# A Two-Helix Minibinder at the Strand and Loop Surface of a Chloropicon Protein

The surface covered by the binder consisted of two neighbouring, largely nonpolar patches on the MD-2-related lipid-recognition domain-containing protein from Chloropicon. One was a turn with its flanking strands, and the other a loop rich in proline and leucine. All structures and binding outcomes described here were computed, and none was measured in an experiment.

Target sequence: MARVAKTWARVLVLALGFLVAAQAQAAKWKYCDGEWEARIMNATVVPDRPRAGQEINVLIDGEIGRLVKGGELDLTVLFHKIPVHKEKDDLCDRLESCPANGAFTVNAKQKLPPLTLPGNHELKITAKDTEDKDLVCMVLDLNIKGPALALRWHKP

Starting binder sequence: NPEAAARARELGGILRQLEVNMDIAREKIRTSSGYDWRGMLEKLQRQYRNLKRAYDEAVAAAAQ

This is the structural model for those sequences.
């Protein structure tokens, strides 16, 4: 009994040592100018300060007061107010449950390109239903960290 | 116009960073396989053109 208990205790300690998760923090966001049918409750980017080449997960929680069977999700990355990337997705590919009615979660995994510039970016997100009716437009702050020291040997 | 001059300086710094990144992508095209470094270079070139246009506008505004 005592020898088995010591073995399990060591195994549990090693297993728990790998539970360090990427930092998750509520992102700064706002609606675009206008009135929007979806109500956004929360937005999160994991990790909250990614590096170029790193995978990020964008999580957006909200509510919609009607059945939405599908649509289009339009993403524009802005850097110093200049569009530097655009992407169009099927809305249901990014919803955790589709069709949506009431509470919804957008869960978008994206890999940042390897040479993405560091600094403050804005992620503009526009969603429309299948009848091209606006659901939401929002802007999410995204802070991309500079390269590690080894990758900065080209810069003073 | 001090606002426009500050923006021109800001965009000029970004353009220089993009030039470095385009050079890195060109080297990666020569030395690497697997990742689409040609596609990455084309994306960087589009970003450069967009920011160069904004830079030229800011320079012109600063001269007024």
């Amino acid at each position: 009994m005592a020898r088995v208990a010591k073995t399990w205790a060591r195994v549990l300690v090693l297993a728990l040592g790998f539970l360090v998760a990427a930092q998750a923090q509520a992102a700064k966001w706002k609606y675009c100018d206008g009135e929007w049918e979806a109500r956004i409750m929360n937005a999160t980017v994991v990790p909250d300060r990614p590096r170029a080449g790193q995978e990020i997960n964008v999580l957006i929680d909200g509510e919609i007061g009607r059945l939405v069977k599908g649509g289009e999700l339009d993403l524009t990355v802005l850097f110093h107010k200049i569009p530097v990337h655009k992407e169009k997705d099927d809305l249901c590919d990014r919803l955790e449950s589709c069709p949506a009615n009431g509470a919804f979660t957008v869960n978008a995994k994206q890999k940042l390109p390897p040479l993405t510039l560091p600094g403050n970016h804005e992620l503009k997100i526009t969603a429309k239903d299948t009848e091209d009716k606006d659901l939401v437009c929002m802007v999410l702050d995204l802070n991309i960290k500079g390269p590690a020291l080894a990758l900065r040997w080209h810069k003073p | 116009n001090p606002e426009a001059a500050a923006r021109a300086r800001e965009l000029g710094g970004i353009l220089r960073q993009l030039e470095v990144n385009m050079d890195i992508a060109r080297e990666k095209i020569r030395t690497s396989s697997g990742y689409d470094w040609r596609g990455m270079l084309e994306k960087l070139q589009r970003q450069y053109r967009n920011l160069k246009r904004a830079y030229d506008e800011a320079v012109a505004a600063a001269a007024q």

The binder had 64 residues, so every residue numbered higher belongs to the target, and all mutations were made in the binder. In its first helix, R7, E10 and I14 met the target's turn around F79 and H80, while Q17, L18, N21 and I24 lay along the target's loop at L115 and L117. Y35, in the connector between the helices, rested on P114. The second helix ran back across the site, with W37 and M40 against the loop and K43, Q47, N50, L51 and A54 following the target from H85 to I82. Each round was compared with the working design, the best sequence up to that point.

## The two ends of the interface

Round 1 introduced A54P, and what followed was looser predicted binding. Proline touched the target's I82 as alanine had, but the binder's R7 lost its hydrogen bond to the H80 backbone. Proline lacks the amide hydrogen needed within a helix, so it may have distorted the second helix and shifted the first. The starting sequence remained the working design.

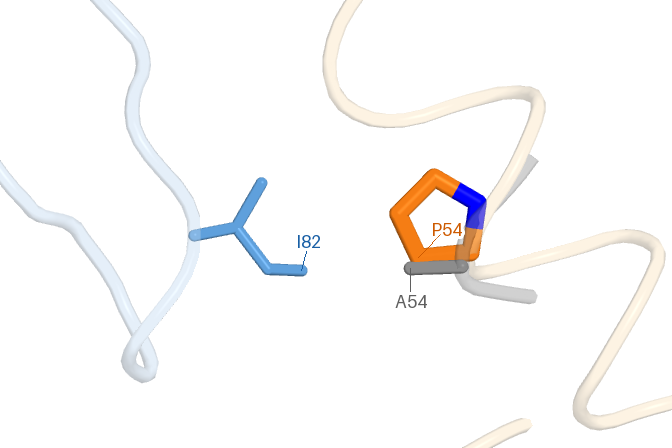
A54P beside target I82, with the old side chain in gray, the new one in orange and the target in blue. In every panel, a dashed line is a polar contact in that particular model; the description keeps to bonds found in a majority of the models.

In round 2, there was reason to expect that Y35S+L44K made binding much weaker. Serine gave up the tyrosine's contact with P114. Lysine, replacing a leucine that only grazed L115, lay against that residue and hydrogen-bonded to its backbone. Losing the ring, or placing a charge in nonpolar surroundings, could have outweighed the new bond, but the two effects were not separated.

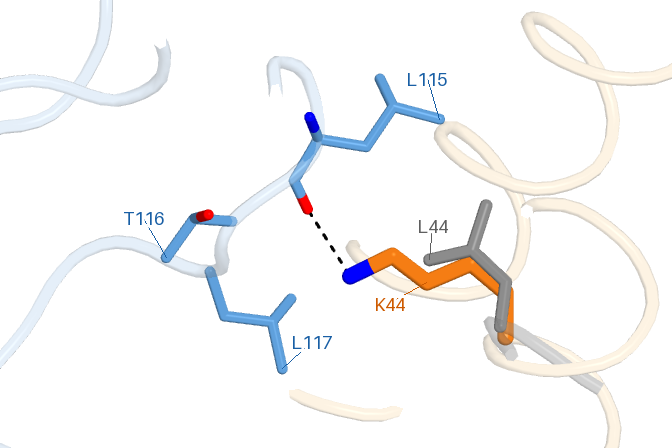
L44K with target residues L115, T116 and L117.

In round 3, I14V left the design a stronger predicted binder. Valine sat against F79 and H80 just as isoleucine had, so the contacts did not explain the gain. Both side chains are nonpolar and branched near the backbone, and the one shorter by a carbon may simply have fitted the turn more comfortably. V14 entered the working design.

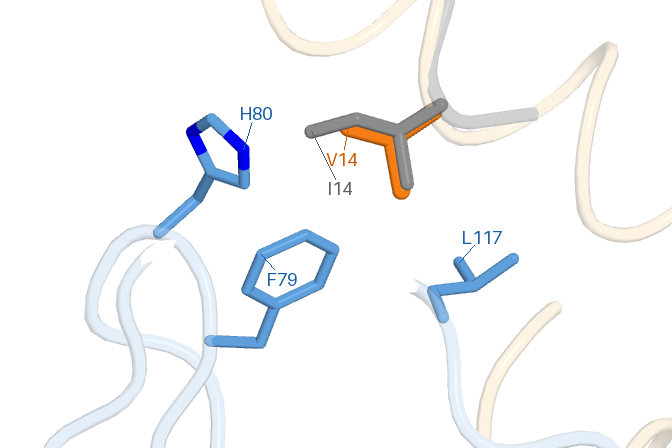
I14V with target residues F79, H80 and L117.

The V14D+Y35N form, in round 4, was predicted to grip the target far less tightly. Aspartate stayed against F79 and hydrogen-bonded to H80, but the binder's R7 and E10 lost their own bonds to that histidine. Asparagine 35 made no lasting contact with P114. New contacts from N50 to I82 and from L51 to F79 did not compensate. A carboxylate beside a phenyl ring and an uncovered proline were both plausible costs, and the pair was discarded.

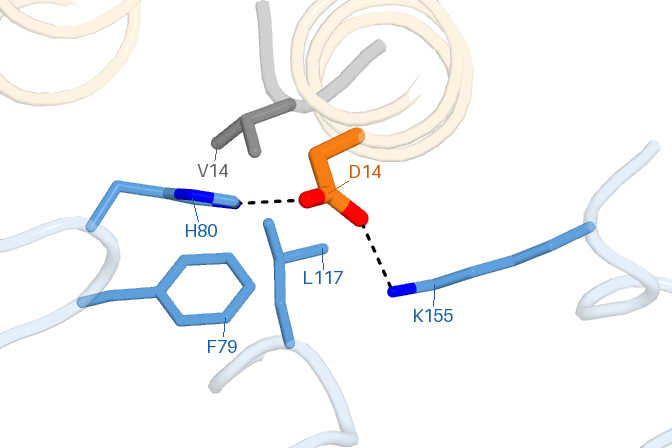
V14D with target residues F79, H80, L117 and K155.

## The proline-rich loop and the adjoining strand

When round 5 introduced Y35W, predicted binding loosened. Tryptophan rested on P114 as tyrosine had, leaving no lost contact to account for the result. Aromatic rings generally stack well on proline, but aromatic character alone was evidently insufficient here. The size of the ring or the tyrosine hydroxyl may also have mattered.

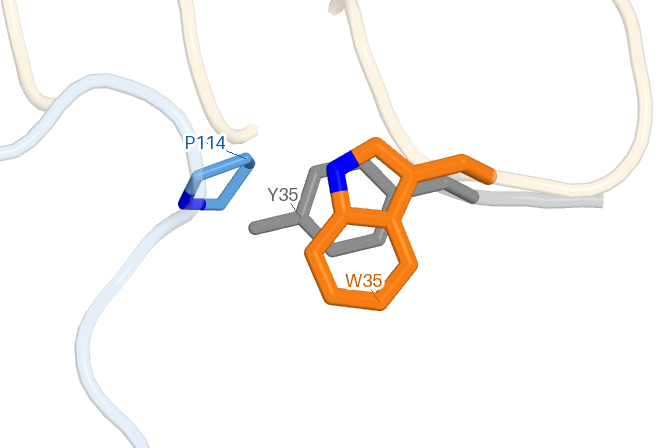
Y35W beside target P114.

Round 6 gave reason to expect that N21D+Y35W weakened binding. Aspartate remained against L115 and formed a salt bridge with the target's R152, but lost asparagine's hydrogen bond to the L115 backbone, perhaps because a carboxylate cannot donate one. W35 still covered P114. Elsewhere, V14 shifted from H80 to L117, L44 met L115, and E10 lost its bond to H80. Since Y35W was unfavourable alone, the effect of N21D remained uncertain, although the salt bridge did not rescue the pair.

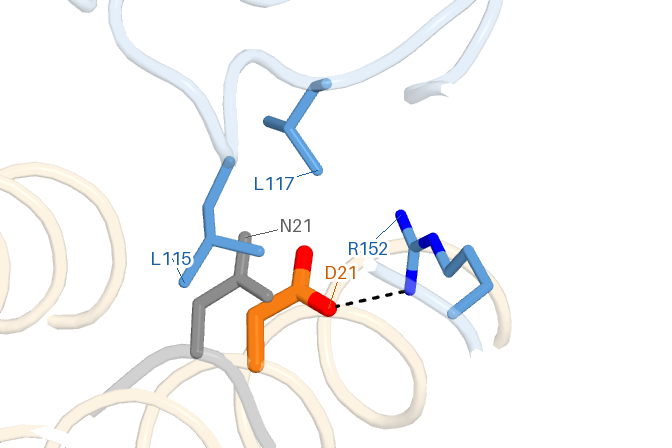
N21D with target residues L115, L117 and R152.

M40E+K43R, in round 7, made the design a stronger binder in the predictions. Glutamate kept methionine's contacts with P114 and L115 and added a hydrogen bond to the L115 backbone. Arginine gave up lysine's bond to H85 and took over the P113 contact that methionine had supplied. L44 settled against L115, while Q47 lost its bond to the V84 backbone. A carboxylate suits an exposed backbone amide, and the two new charges, about a helical turn apart, may have steadied each other. Neither mutation could be credited alone, and both were carried forward.

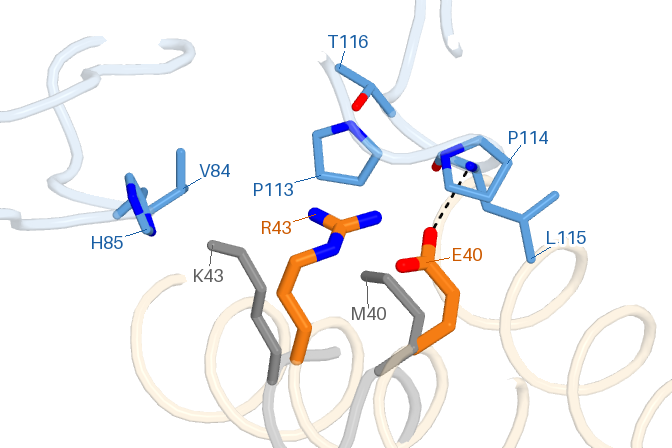
M40E+K43R with target residues V84, H85 and P113 to T116.

The R53K form of round 8 was expected to hold the target about as tightly as the working design. Neither arginine nor lysine engaged the target consistently, and the exchange preserved the positive charge, so the interface presumably experienced little difference. R53 was retained.

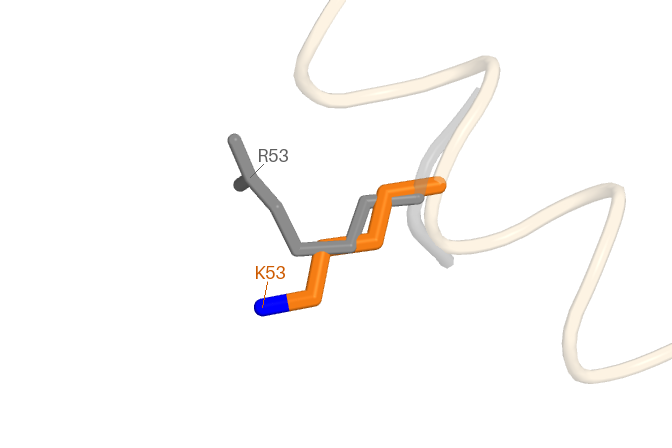
R53K, with no target residue near enough to be drawn.

Introducing Q47L+L51F in round 9 gave tighter predicted binding. Leucine replaced a polar amide against V84, and phenylalanine extended the contacts of position 51 from I82 and V84 to include F79. Q17 left L117, and N50 lost its hydrogen bond to the P83 backbone. Fuller nonpolar coverage of these hydrophobic strand residues apparently outweighed those losses, though the share of each mutation was unknown. Both joined the working design.

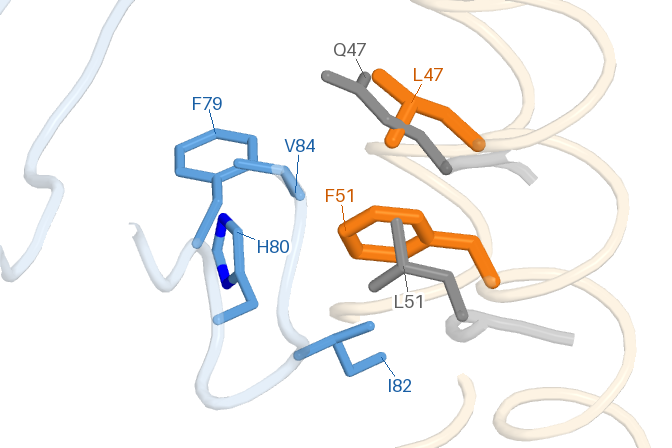
Q47L+L51F with target residues F79, H80, I82 and V84.

In round 10, A25L could be expected to make binding weaker. Alanine had only brushed L115, whereas leucine pressed against it. At the same time the binder's I24 lost L115, and W37 lost both P114 and L115. The larger side chain seemed to have crowded out neighbours that already enclosed the loop, and A25 was kept.

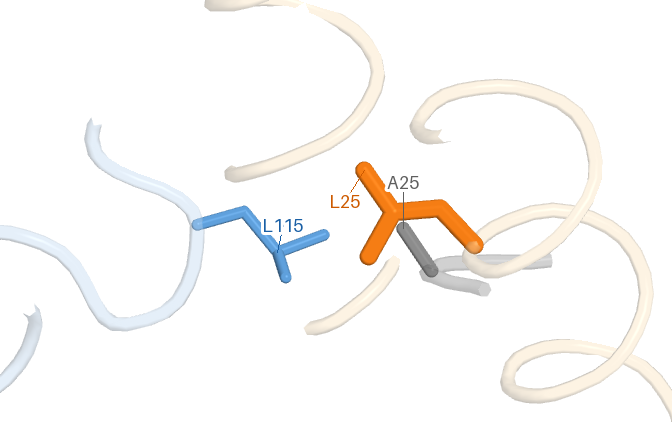
A25L beside target L115.

## The histidine turn and the margins

R7H+R43H left the design a weaker predicted binder in round 11. H7 did not reproduce arginine's bond to the H80 backbone, and E10 also lost its bond to H80, although L11 came into contact there. H43 traded the contact with P113 for a hydrogen bond to the V84 backbone. Histidine is shorter than arginine and usually neutral, so reach or charge may have been lacking at either position.

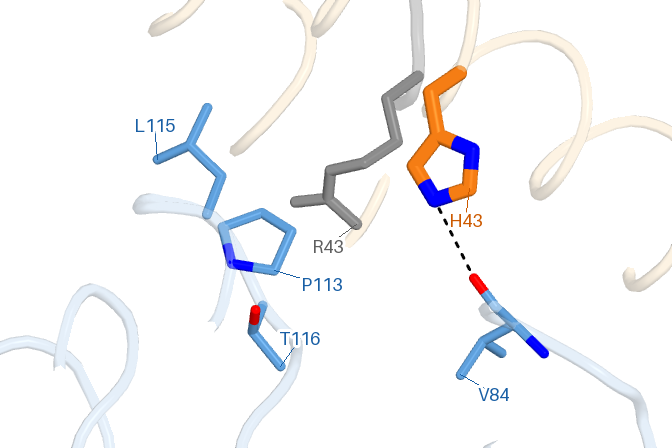
R43H with target residues V84, P113, L115 and T116.

In round 12, the F51E form gripped the target less tightly, according to the prediction. Glutamate abandoned F79, I82 and V84 to lie against H80 and hydrogen-bond with it, while R7 and E10 lost their hold on that residue. L47 and N50 reached I82, and Q17 returned to L117, without making up the difference. This single mutation suggested that the hydrophobic patch was better served by a ring than by a charge.

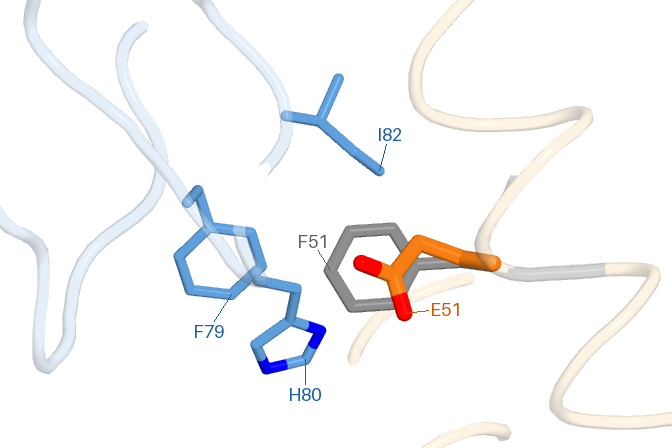
F51E with target residues F79, H80 and I82, the old binder superimposed on the new pose.

With A54Y introduced in round 13, predicted binding held about steady. Alanine by then scarcely reached I82, and tyrosine made a fuller contact. At this edge of the site much of the ring may have stayed in solvent, adding little to what F51 already provided. The mutation was not adopted.

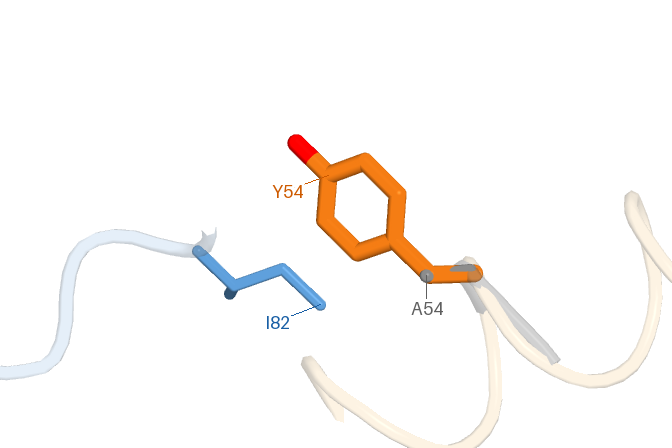
A54Y beside target I82.

Round 14 gave grounds to expect that L18F+N21I made binding neither stronger nor weaker. Phenylalanine kept leucine's contact with L117. Isoleucine lost the hydrogen bond to the L115 backbone but touched L115, L117 and P147, and Q17 regained L117. Added nonpolar contact may have roughly repaid the missing bond, and the working design stayed unchanged.

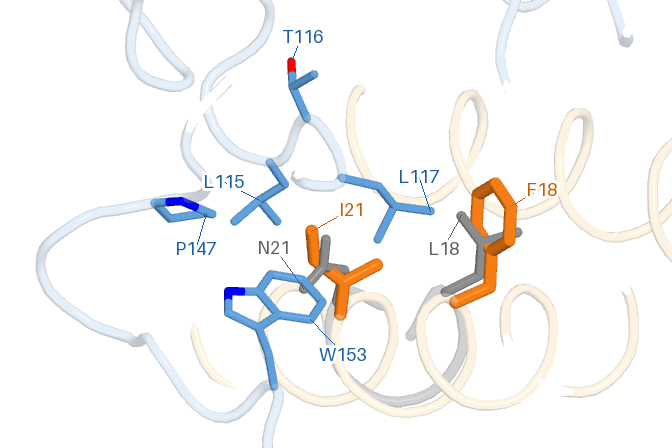
L18F+N21I with target residues L115, T116, L117, P147 and W153.

D23E, in round 15, left an about equally good binder by computation. Neither acidic side chain made a persistent contact with the target. Adding a methylene group while keeping the charge probably changed little that the target could encounter, and D23 remained.

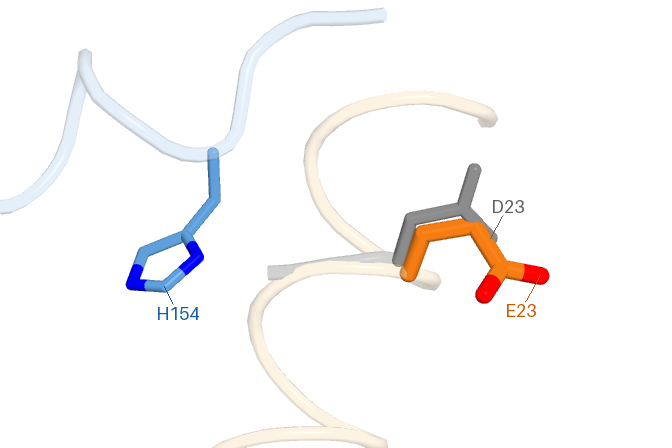
D23E with target residue H154.

## The loop backbone and the turn

The E40Y form of round 16 was modelled as gripping the target less tightly. Tyrosine preserved the contacts with P114 and L115, hydrogen-bonded to the L115 backbone and also reached P113. However, R43 lost P113 and L44 lost L115. A backbone bond was therefore not sufficient, and the ring may have displaced its neighbours or removed a useful charge pairing with R43.

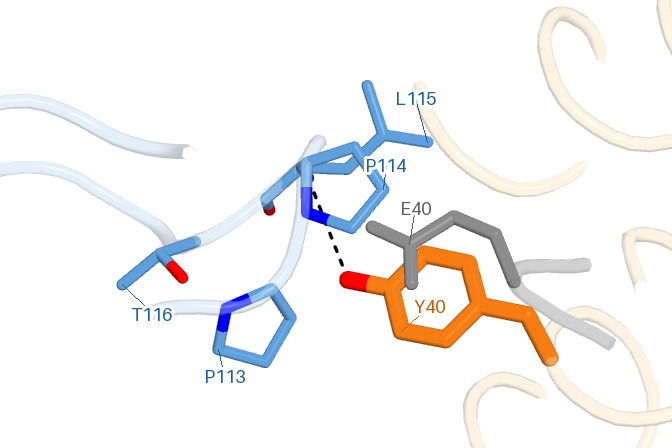
E40Y with target residues P113 to T116.

Once E10Y+E40I was introduced in round 17, predicted binding became much looser. Y10 touched and hydrogen-bonded to H80 as glutamate had, but R7 and V14 lost their contacts with that histidine. Isoleucine 40, with no polar group on its side chain, kept only P114 and lost L115 altogether. Both patches were disturbed at once, which may explain the size of the decline.

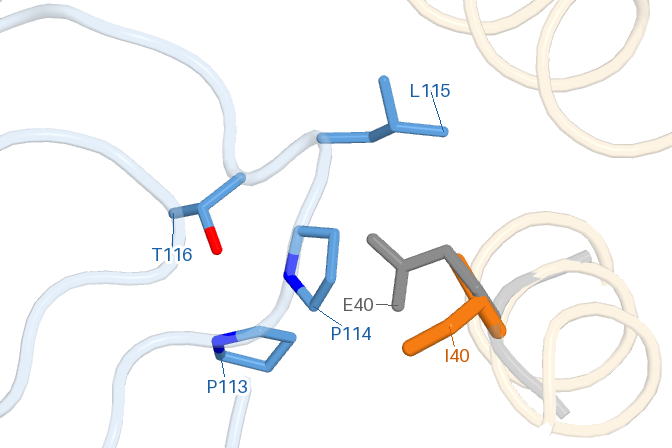
E40I with target residues P113 to T116.

In round 18, there was reason to expect much weaker binding from E40Q+F51L. Glutamine stayed against P114 and L115 but, despite its resemblance to glutamate, made no hydrogen bond to the backbone. Leucine 51 kept I82 and lost F79 and V84. Two conservative exchanges had thus thinned the interface at both patches, and either could have carried most of the cost.

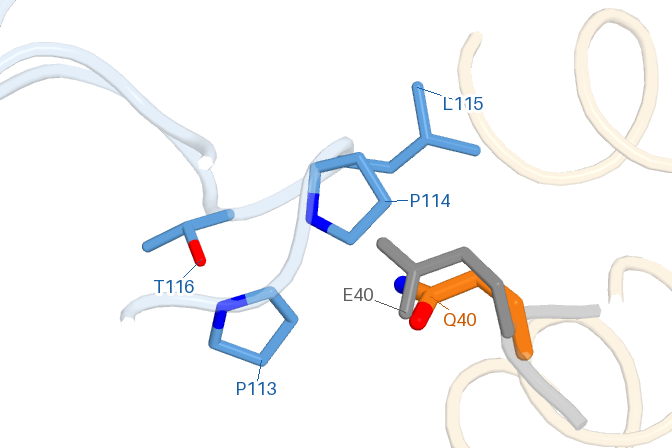
E40Q with target residues P113 to T116.

R7E+E40K, in round 19, left the design a weaker predicted binder. E7 hydrogen-bonded to H80 in place of arginine's backbone bond, while E10 lost its bond and V14 its contact there. K40 bonded to the P114 backbone but released L115, and R43 left P113, possibly repelled by the nearby lysine. New contacts from L11 to H80 and from Q17 to L117 did not offset the charge reversals, and neither was kept.

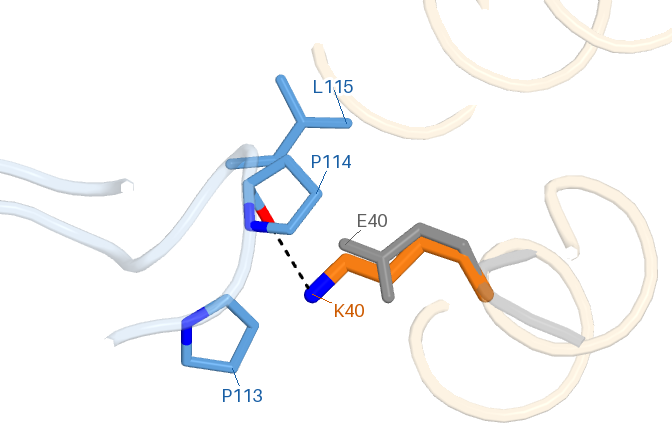
E40K with target residues P113, P114 and L115, the old binder superimposed on the new pose.

## The interface as a whole

The best design overall was I14V+M40E+K43R+Q47L+L51F. It was predicted to bind far better than the starting sequence, and its interface was modelled with confidence.

Final binder sequence: NPEAAARARELGGVLRQLEVNMDIAREKIRTSSGYDWRGELERLQRLYRNFKRAYDEAVAAAAQ

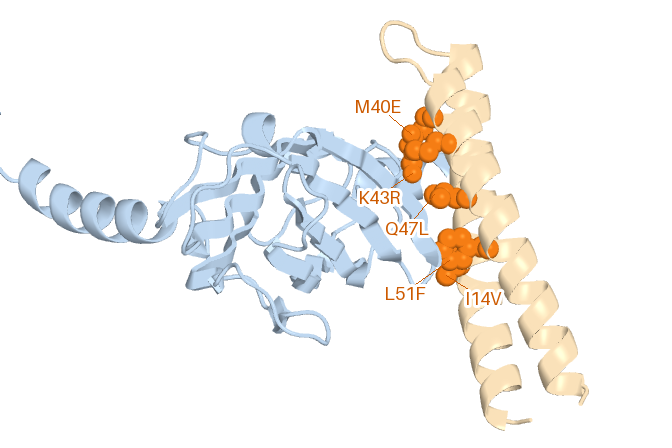
The whole final complex, with the target in pale blue, the binder in pale orange and the side chains that differ from the start as orange spheres.

At the target's strands, the predictions favoured nonpolar coverage of F79, I82 and V84, supplied by leucine at binder position 47 together with phenylalanine at 51. At the turn, they favoured a compact valine at 14, with R7 and E10 hydrogen-bonded to H80. At the loop, they favoured tyrosine at 35 over P114, and glutamate at 40 bonded to the L115 backbone, accompanied by arginine at 43. N21, I24, W37 and L44 surrounded L115, and a small residue at 25 appeared to leave them room.

The predictions argued against proline at 54, an acid at 51, and extra bulk at 25, 35 or 40. Small polar residues at 35 and charges at 14 or 44 also fared poorly, though only as parts of paired mutations, while conservative changes at 23 and 53 made little difference. A new contact was not in itself a gain: the side chains favoured on this surface matched their own patch of the target without displacing the neighbours around H80 and L115.